# Shaping a minibinder against a thiamine S protein

The target is the thiamine S protein from Methanomicrobiaceae.

Target sequence: MRIKIKFYARFQEYFGSEIIKEIDNNSTDTLKSIAKSVTEDNPEGQAFIFDDAGNFYDYVILMKNGERIYSDDADEISAEDGDEIRIFPPVSGG

Starting binder: DLSISVEEALRIMRAVYKENPGLSADEALREAVRRGLIDKEAVESFTADQLEKLYNGFDDWVKANQ

A model of the two together, with the target as the first chain:
Amino acid sequence: MRIKIKFYARFQEYFGSEIIKEIDNNSTDTLKSIAKSVTEDNPEGQAFIFDDAGNFYDYVILMKNGERIYSDDADEISAEDGDEIRIFPPVSGG
Amino acid sequence: DLSISVEEALRIMRAVYKENPGLSADEALREAVRRGLIDKEAVESFTADQLEKLYNGFDDWVKANQ
């Protein structure tokens, strides 16, 4: 299966604007595991997205196909073929 | 109005940038929210397409005005 991950604003400086991730069709990778995989080579950038426990910060904005996904759900939602994941920096706080 | 348009948010972010050139799009937005120029609940309600338009529109403007 093919997953598109898009980054915005300062996250583009760490990861570029878009990453295409190809995953086995039998995979049960979650949104969290995929996002960790595509960001692991840049730990400075990754530290702005995930806390010390490895969860998305609540203030980081994660969208799956235009639907806001919160940190509690990101570990339970499996990726599907053709998914578009958008990761935005916080709009406040952070 | 219960929300802010992407275009109005862009105008405000550009004004913040002009006062402190070198801010990234997310920094300009967060500063505008901190100063009360943009309501945080309004931008928290943006769709993915609106947030993309906002951040990409700001970045494009910065590049064009270098």

Every structure and outcome here comes from computation, and no affinity has been measured.

## Helices 3 and 4 of the binder

Round 1 makes the swaps A48T and Y55V in the starting design, our first baseline. Binder A48 rests against target M63 and R86, its backbone hydrogen-bonding to R86, while Y55 lies against target Y8, A9, F88 and P89. Where does the variant land relative to the baseline?

Prediction: Far below it. No reliable pose emerges. Valine probably cannot cover the surface that tyrosine spans, though A48T may contribute.

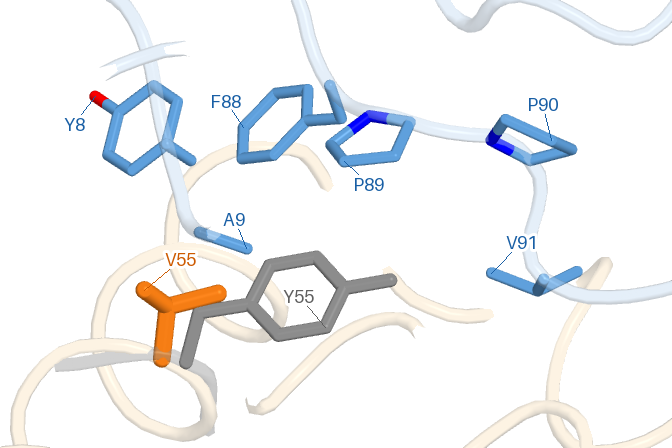
Y55V laid onto the baseline pose near target Y8, A9, F88 and P89, with the old side chain gray, the new one orange and target residues blue. These views use one predicted model apiece and draw its polar contacts as dashes; the text follows the consensus of the predictions, so the two can differ.

Round 2 combines V33F, A48W, D49E and Y55L. Binder V33 grazes target V91 and S92, D49 forms a salt bridge with target R86, and A48 and Y55 sit as before. What word describes the consequence for binding?

Prediction: Decline, and a steep one. The binder cannot be placed with confidence. Tryptophan may crowd position 48, and the ring at 55 is missing again, but neither cause is isolated.

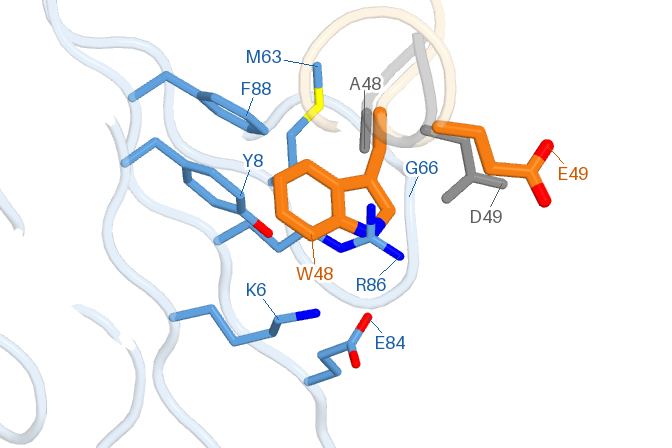
A48W and D49E laid onto the baseline pose near target M63 and R86.

Round 3 brings E44K and D59E. Binder E44 leans on target V91, and D59 brushes target A9 and Q12. Is this likely to hurt the interaction?

Prediction: Yes, it likely does. K44 hardly reaches V91, E59 only skims A9, and binder R30 slips off target P90 and V91. Looser packing on the target's C-terminal tail is a plausible cause.

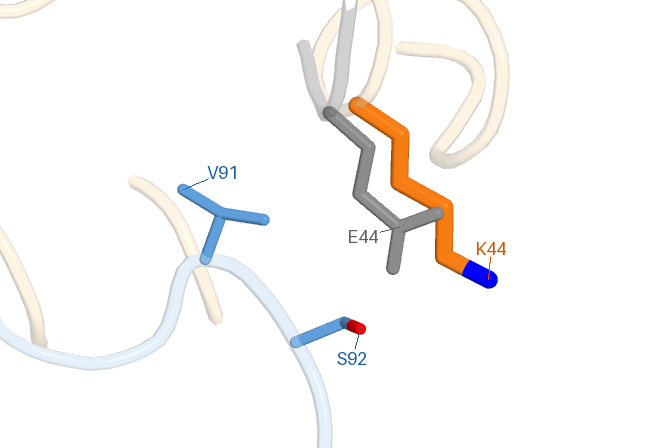
E44K beside target V91 and S92.

Round 4 tries A25L and E52I. Binder A25 grazes target A9. E52 forms salt bridges with target K6 and R86, and both hydrogen-bonds to and lies against target Y8. Is binding unchanged?

Prediction: No, it falls sharply. The model finds no dependable pose. Isoleucine offers neither charge nor hydrogen bonding, a likely cost here, although A25L is not tested separately.

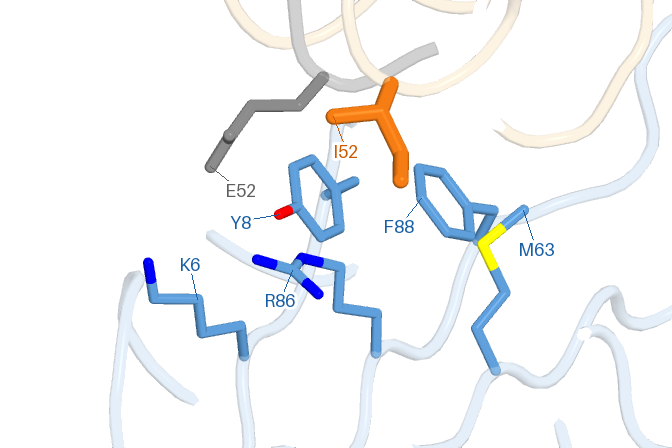
E52I among target K6, Y8 and R86.

## Around target R10 and R86

Round 5 pairs S24M with V43I. Binder S24, in a loop, has only glancing contact with target R10, and V43 rests on target V91. Is binding increased, decreased or unchanged?

Prediction: Increased. M24 lies along target R10 and E13, and I43 stays on V91. Either larger side chain may bury enough surface to offset lost contacts, including binder D26's hydrogen bond to the R10 backbone. Both swaps enter the baseline.

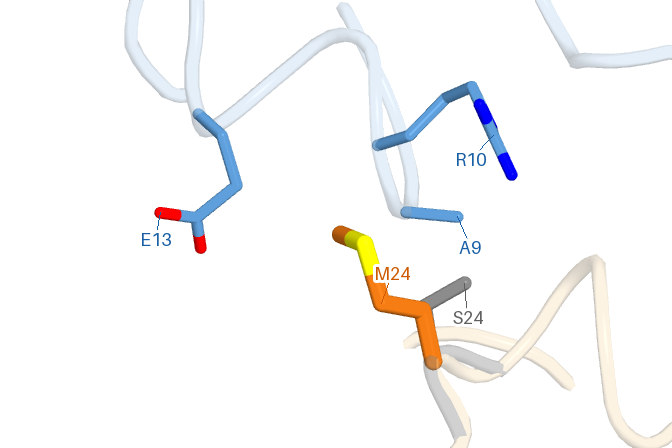
S24M near target R10 and E13.

Round 6 is E27D alone. Binder E27, on helix 2, forms a salt bridge with target R10. What happens to complex formation?

Prediction: It is favored. D27 makes the same bridge, so the contacts do not explain the gain. Perhaps the shorter side chain gives up less freedom on pairing. D27 is carried forward.

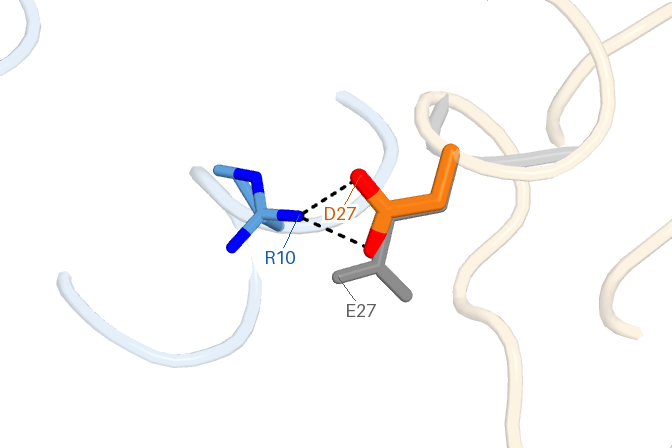
E27D beside target R10.

Round 7 makes D26F, L29F, F46A and E52K. Binder D26 nestles against target A9, R10 and P89 and pairs with R10's charge. L29 and F46 brush target V91 and M63 respectively, and E52 bridges target K6 and R86. Where does this variant land?

Prediction: Far below the baseline. Its placement is uncertain. Two acids that face basic residues are gone, and K52 would put positive charge beside positive charge. Any of the swaps may contribute.

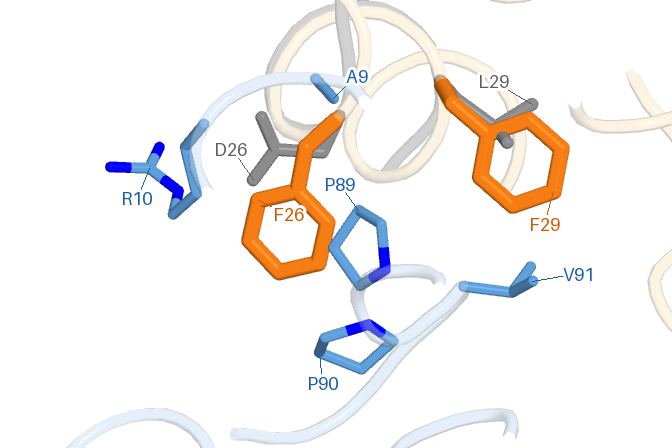
D26F and L29F laid onto the baseline pose near target R10, P89 and V91.

Round 8 combines M24K, F46K, D49W and L51V. Binder M24 covers target R10 and E13, F46 grazes target M63, D49 pairs with target R86, and L51 rests on target F88. What happens to binding?

Prediction: Decline, by a wide margin. Yet K24 gains a salt bridge to E13, W49 meets target M63, G66 and R86, and V51 touches target I61, F88 and V91. K46 has no lasting contact. Losing the D49 bridge and binder A48's hold on R86 may outweigh the additions.

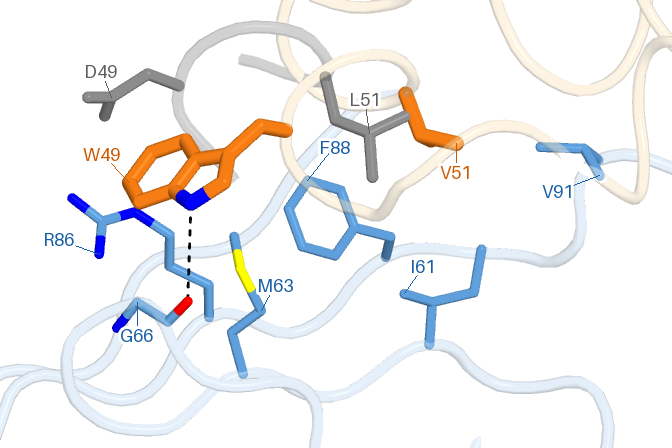
L51V and D49W near target I61, M63, R86 and F88.

## The target's tail and nearby sheet

Round 9 is R30I. Binder R30 lies against target V91 and S92, close to target R10. Is this likely to hurt the interaction?

Prediction: No, it should help. I30 keeps the V91 and S92 contacts, and binder L29 and E44 settle onto V91. Removing a positive charge beside R10 probably relieves repulsion. The baseline now includes I30.

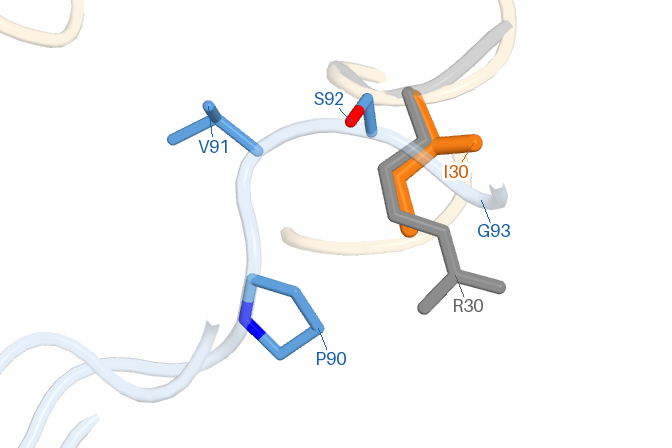
R30I beside target V91 and S92.

Round 10 tries D27E and I30S. Binder D27 pairs with target R10, and I30 covers target V91 and S92. Does binding stay the same?

Prediction: No, it drops greatly. E27 keeps the bridge and S30 hydrogen-bonds to the S92 backbone, but positions 30 and 44 both leave V91. Reversing round 6 probably costs something, and polar serine may suit the tail poorly.

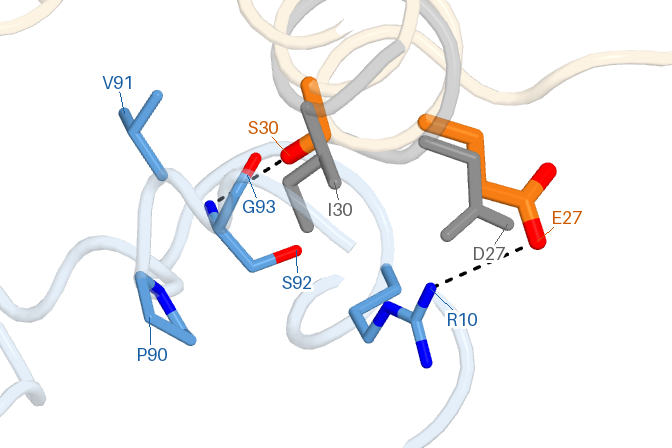
I30S and D27E near target R10, V91 and S92.

Round 11 brings I43E and N56F. Binder I43 sits against target V91, and N56 against target Y8. Is binding increased, decreased or unchanged?

Prediction: Greatly decreased. No trustworthy arrangement appears. A charge beside nonpolar V91 could be costly, as could a bulky ring crowding Y8.

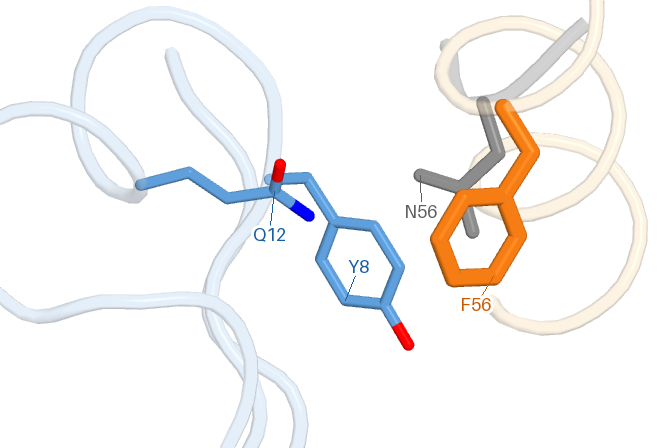
N56F laid onto the baseline pose near target Y8 and Q12.

Round 12 takes D27E and I30S together with L51F and K53D. Binder D27 and I30 start as in round 10, L51 rests on target F88, and K53 has no regular target contact. How does complex formation fare?

Prediction: It is disfavored. E27 still pairs with R10, S30 bonds to the target G93 backbone, and D53 stays clear of the target. F51 spreads across target I61, M63, F88 and V91, which may explain why the fall is milder than in round 10, though K53D could matter too.

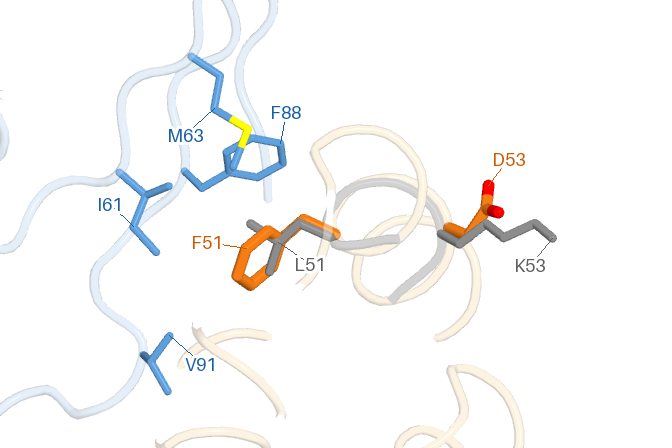
L51F and K53D, with target I61, M63, F88 and V91.

## Charged and aromatic contacts

Round 13 is D49A. Binder D49 forms a salt bridge with target R86. Where does the variant land relative to the baseline?

Prediction: Below it. A49 makes no persistent contact, binder A48 and E52 lose their polar links to R86, and N56 leaves target Y8. D49 seems to hold R86 in place for its neighbors.

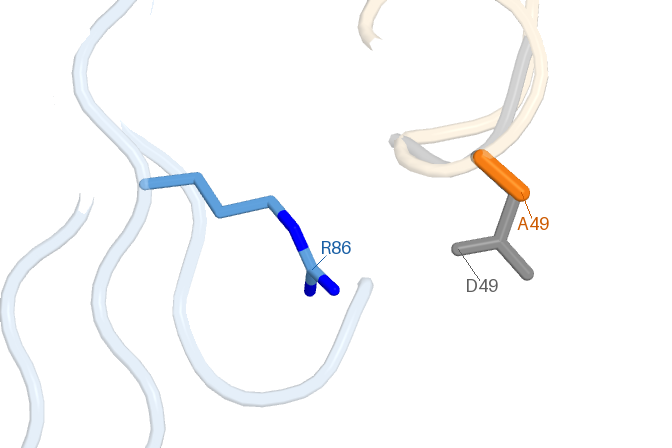
D49A near target R86.

Round 14 is D26G. Binder D26 fits against target A9, R10 and P89, with a salt bridge to R10. What word sums up the effect on binding?

Prediction: Decline, a large one. G26 scarcely reaches R10, binder M24 loses target R10 and E13, and Y55 loses target Y8. The aspartate probably anchors this edge, and flexible glycine may also loosen helix 2.

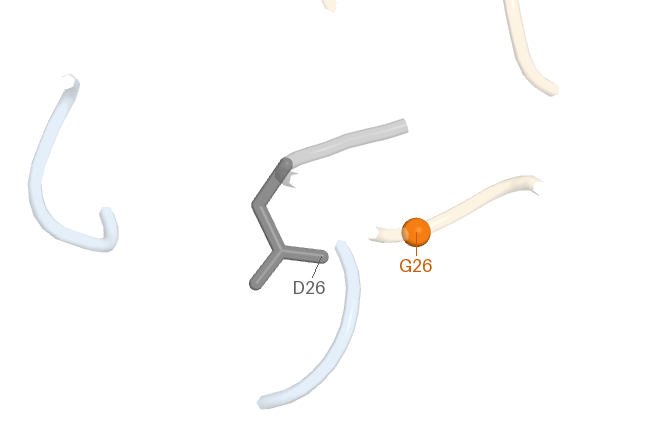
D26G, with the old binder laid onto the new pose.

Round 15 is E52Y. Binder E52 bridges target K6 and R86 and hydrogen-bonds to target Y8. Is this likely to hurt the interaction?

Prediction: Yes, badly. This swap alone leaves no convincing pose. Tyrosine can hydrogen-bond, but it is neutral and bulky where the target apparently wants an acid.

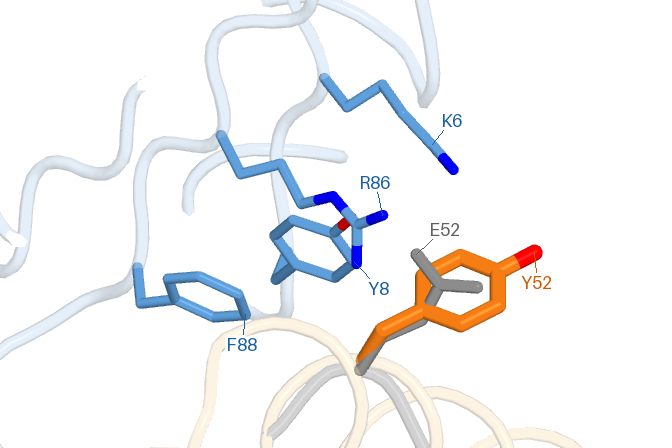
E52Y laid onto the baseline pose among target K6, Y8, R86 and F88.

Round 16 pairs A25W with Y55Q. Binder A25 brushes target A9, while Y55 spans target Y8, A9, F88 and P89. Is binding unchanged?

Prediction: No, it goes far down. The binder has no assured placement. Every replacement of Y55 has now done this, suggesting its ring matters, but each comes with other swaps. Here tryptophan may also be too large.

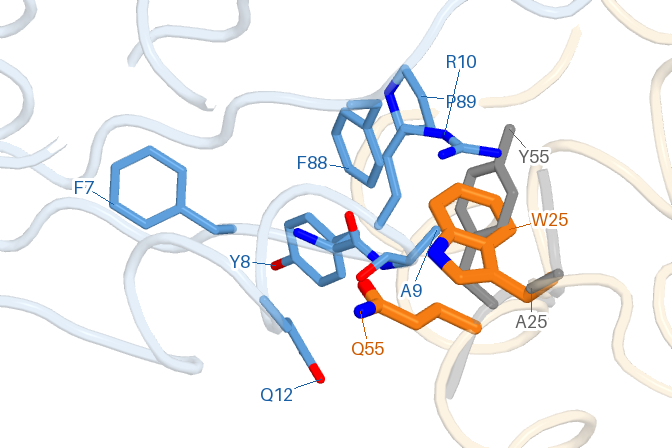
Y55Q and A25W laid onto the baseline pose near target Y8, A9, F88 and P89.

Round 17 makes L51Y and E52S. Binder L51 rests on target F88, and E52 engages target K6, Y8 and R86. Is binding increased, decreased or unchanged?

Prediction: Sharply decreased. Y51 reaches target I61, M63, F88 and V91, and S52 still touches and hydrogen-bonds to Y8. The salt bridges vanish, however, which again points to the charge at 52.

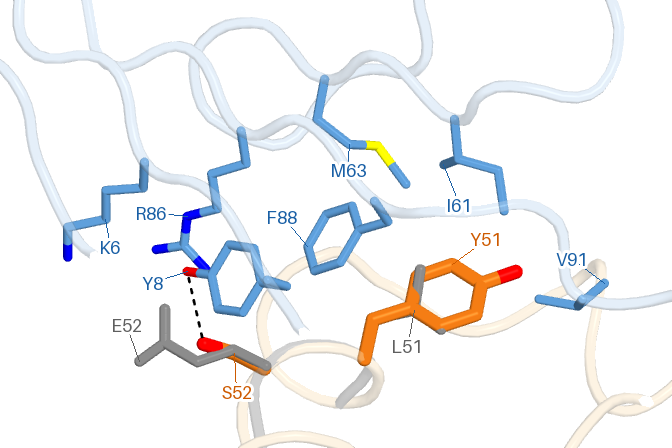
E52S and L51Y near target K6, Y8, R86 and F88.

## Target V91 and the K6–R86 patch

Round 18 combines D1S, S3T, I30A and E44L. Binder D1 and S3 make no sustained target contact, I30 covers target V91 and S92, and E44 leans on V91. What happens to complex formation?

Prediction: It is favored. S1 and T3 remain unengaged, A30 keeps only S92, and L44 rests on V91. Binder V33 now meets target G93 and K40 hydrogen-bonds to the V91 backbone, although L29 leaves V91 and A48 loses its bond to target R86. Leucine plausibly suits V91 better than glutamate, but no swap is isolated. All four are kept.

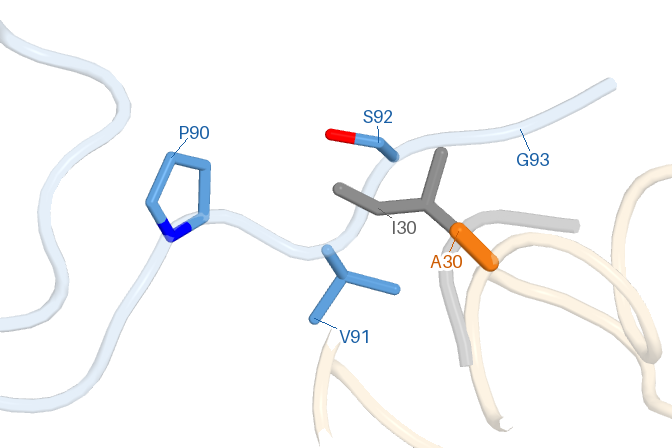
I30A beside target P90, V91, S92 and G93.

Round 19 makes E52Y on this baseline, where binder E52 still engages target K6, Y8 and R86. Where does the variant land?

Prediction: Far below the baseline. Once more the pose is unresolved, so the changes near the tail apparently cannot replace this acid.

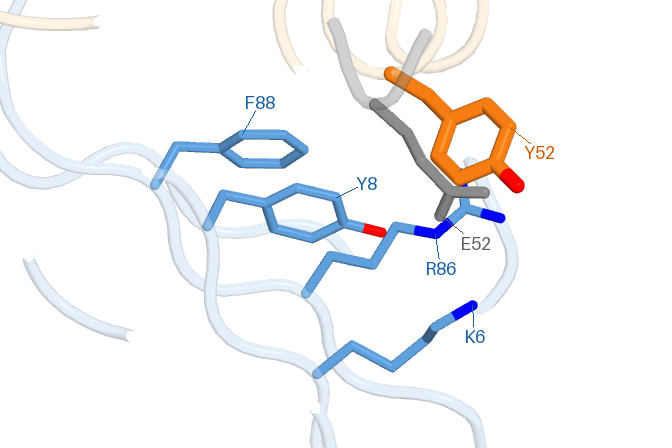
E52Y among target K6, Y8, R86 and F88.

## What this target wants

The best design comes from round 18. It has a confidently modelled interface and is predicted to bind far better than the start, from which it differs by D1S, S3T, S24M, E27D, R30A, V43I and E44L.

Final binder: SLTISVEEALRIMRAVYKENPGLMADDALAEAVRRGLIDKEAILSFTADQLEKLYNGFDDWVKANQ

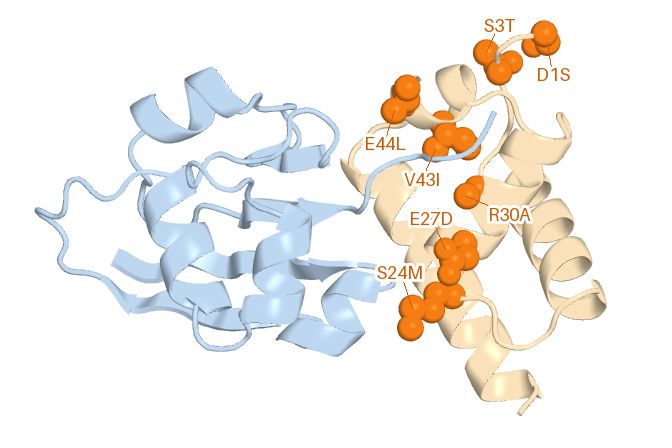
The final complex, with the target pale blue, the binder pale orange and side chains that differ from the start as orange spheres.

The predictions favor acids facing the target's basic residues: binder E52 for K6 and R86, D49 for R86, and D26 and D27 for R10. At 27, aspartate does better than glutamate.

They also favor nonpolar cover, though this evidence comes mostly from combined swaps. Binder Y55 spreads its ring over target Y8, A9, F88 and P89, with small A48 and L51 on the neighboring sheet. M24 lies along target R10 and E13, and I43 and L44 flank target V91. Position 30 accepts isoleucine or alanine.

The predictions argue against removing the acids at 26, 49 or 52, or placing arginine at 30, near target R10. Less conclusively, they disfavor losing the ring at 55, serine at 30, charge at 43 or 44, and bulk at 25 or 48. Extra contacts elsewhere do not rescue any variant that gives up one of these salt bridges.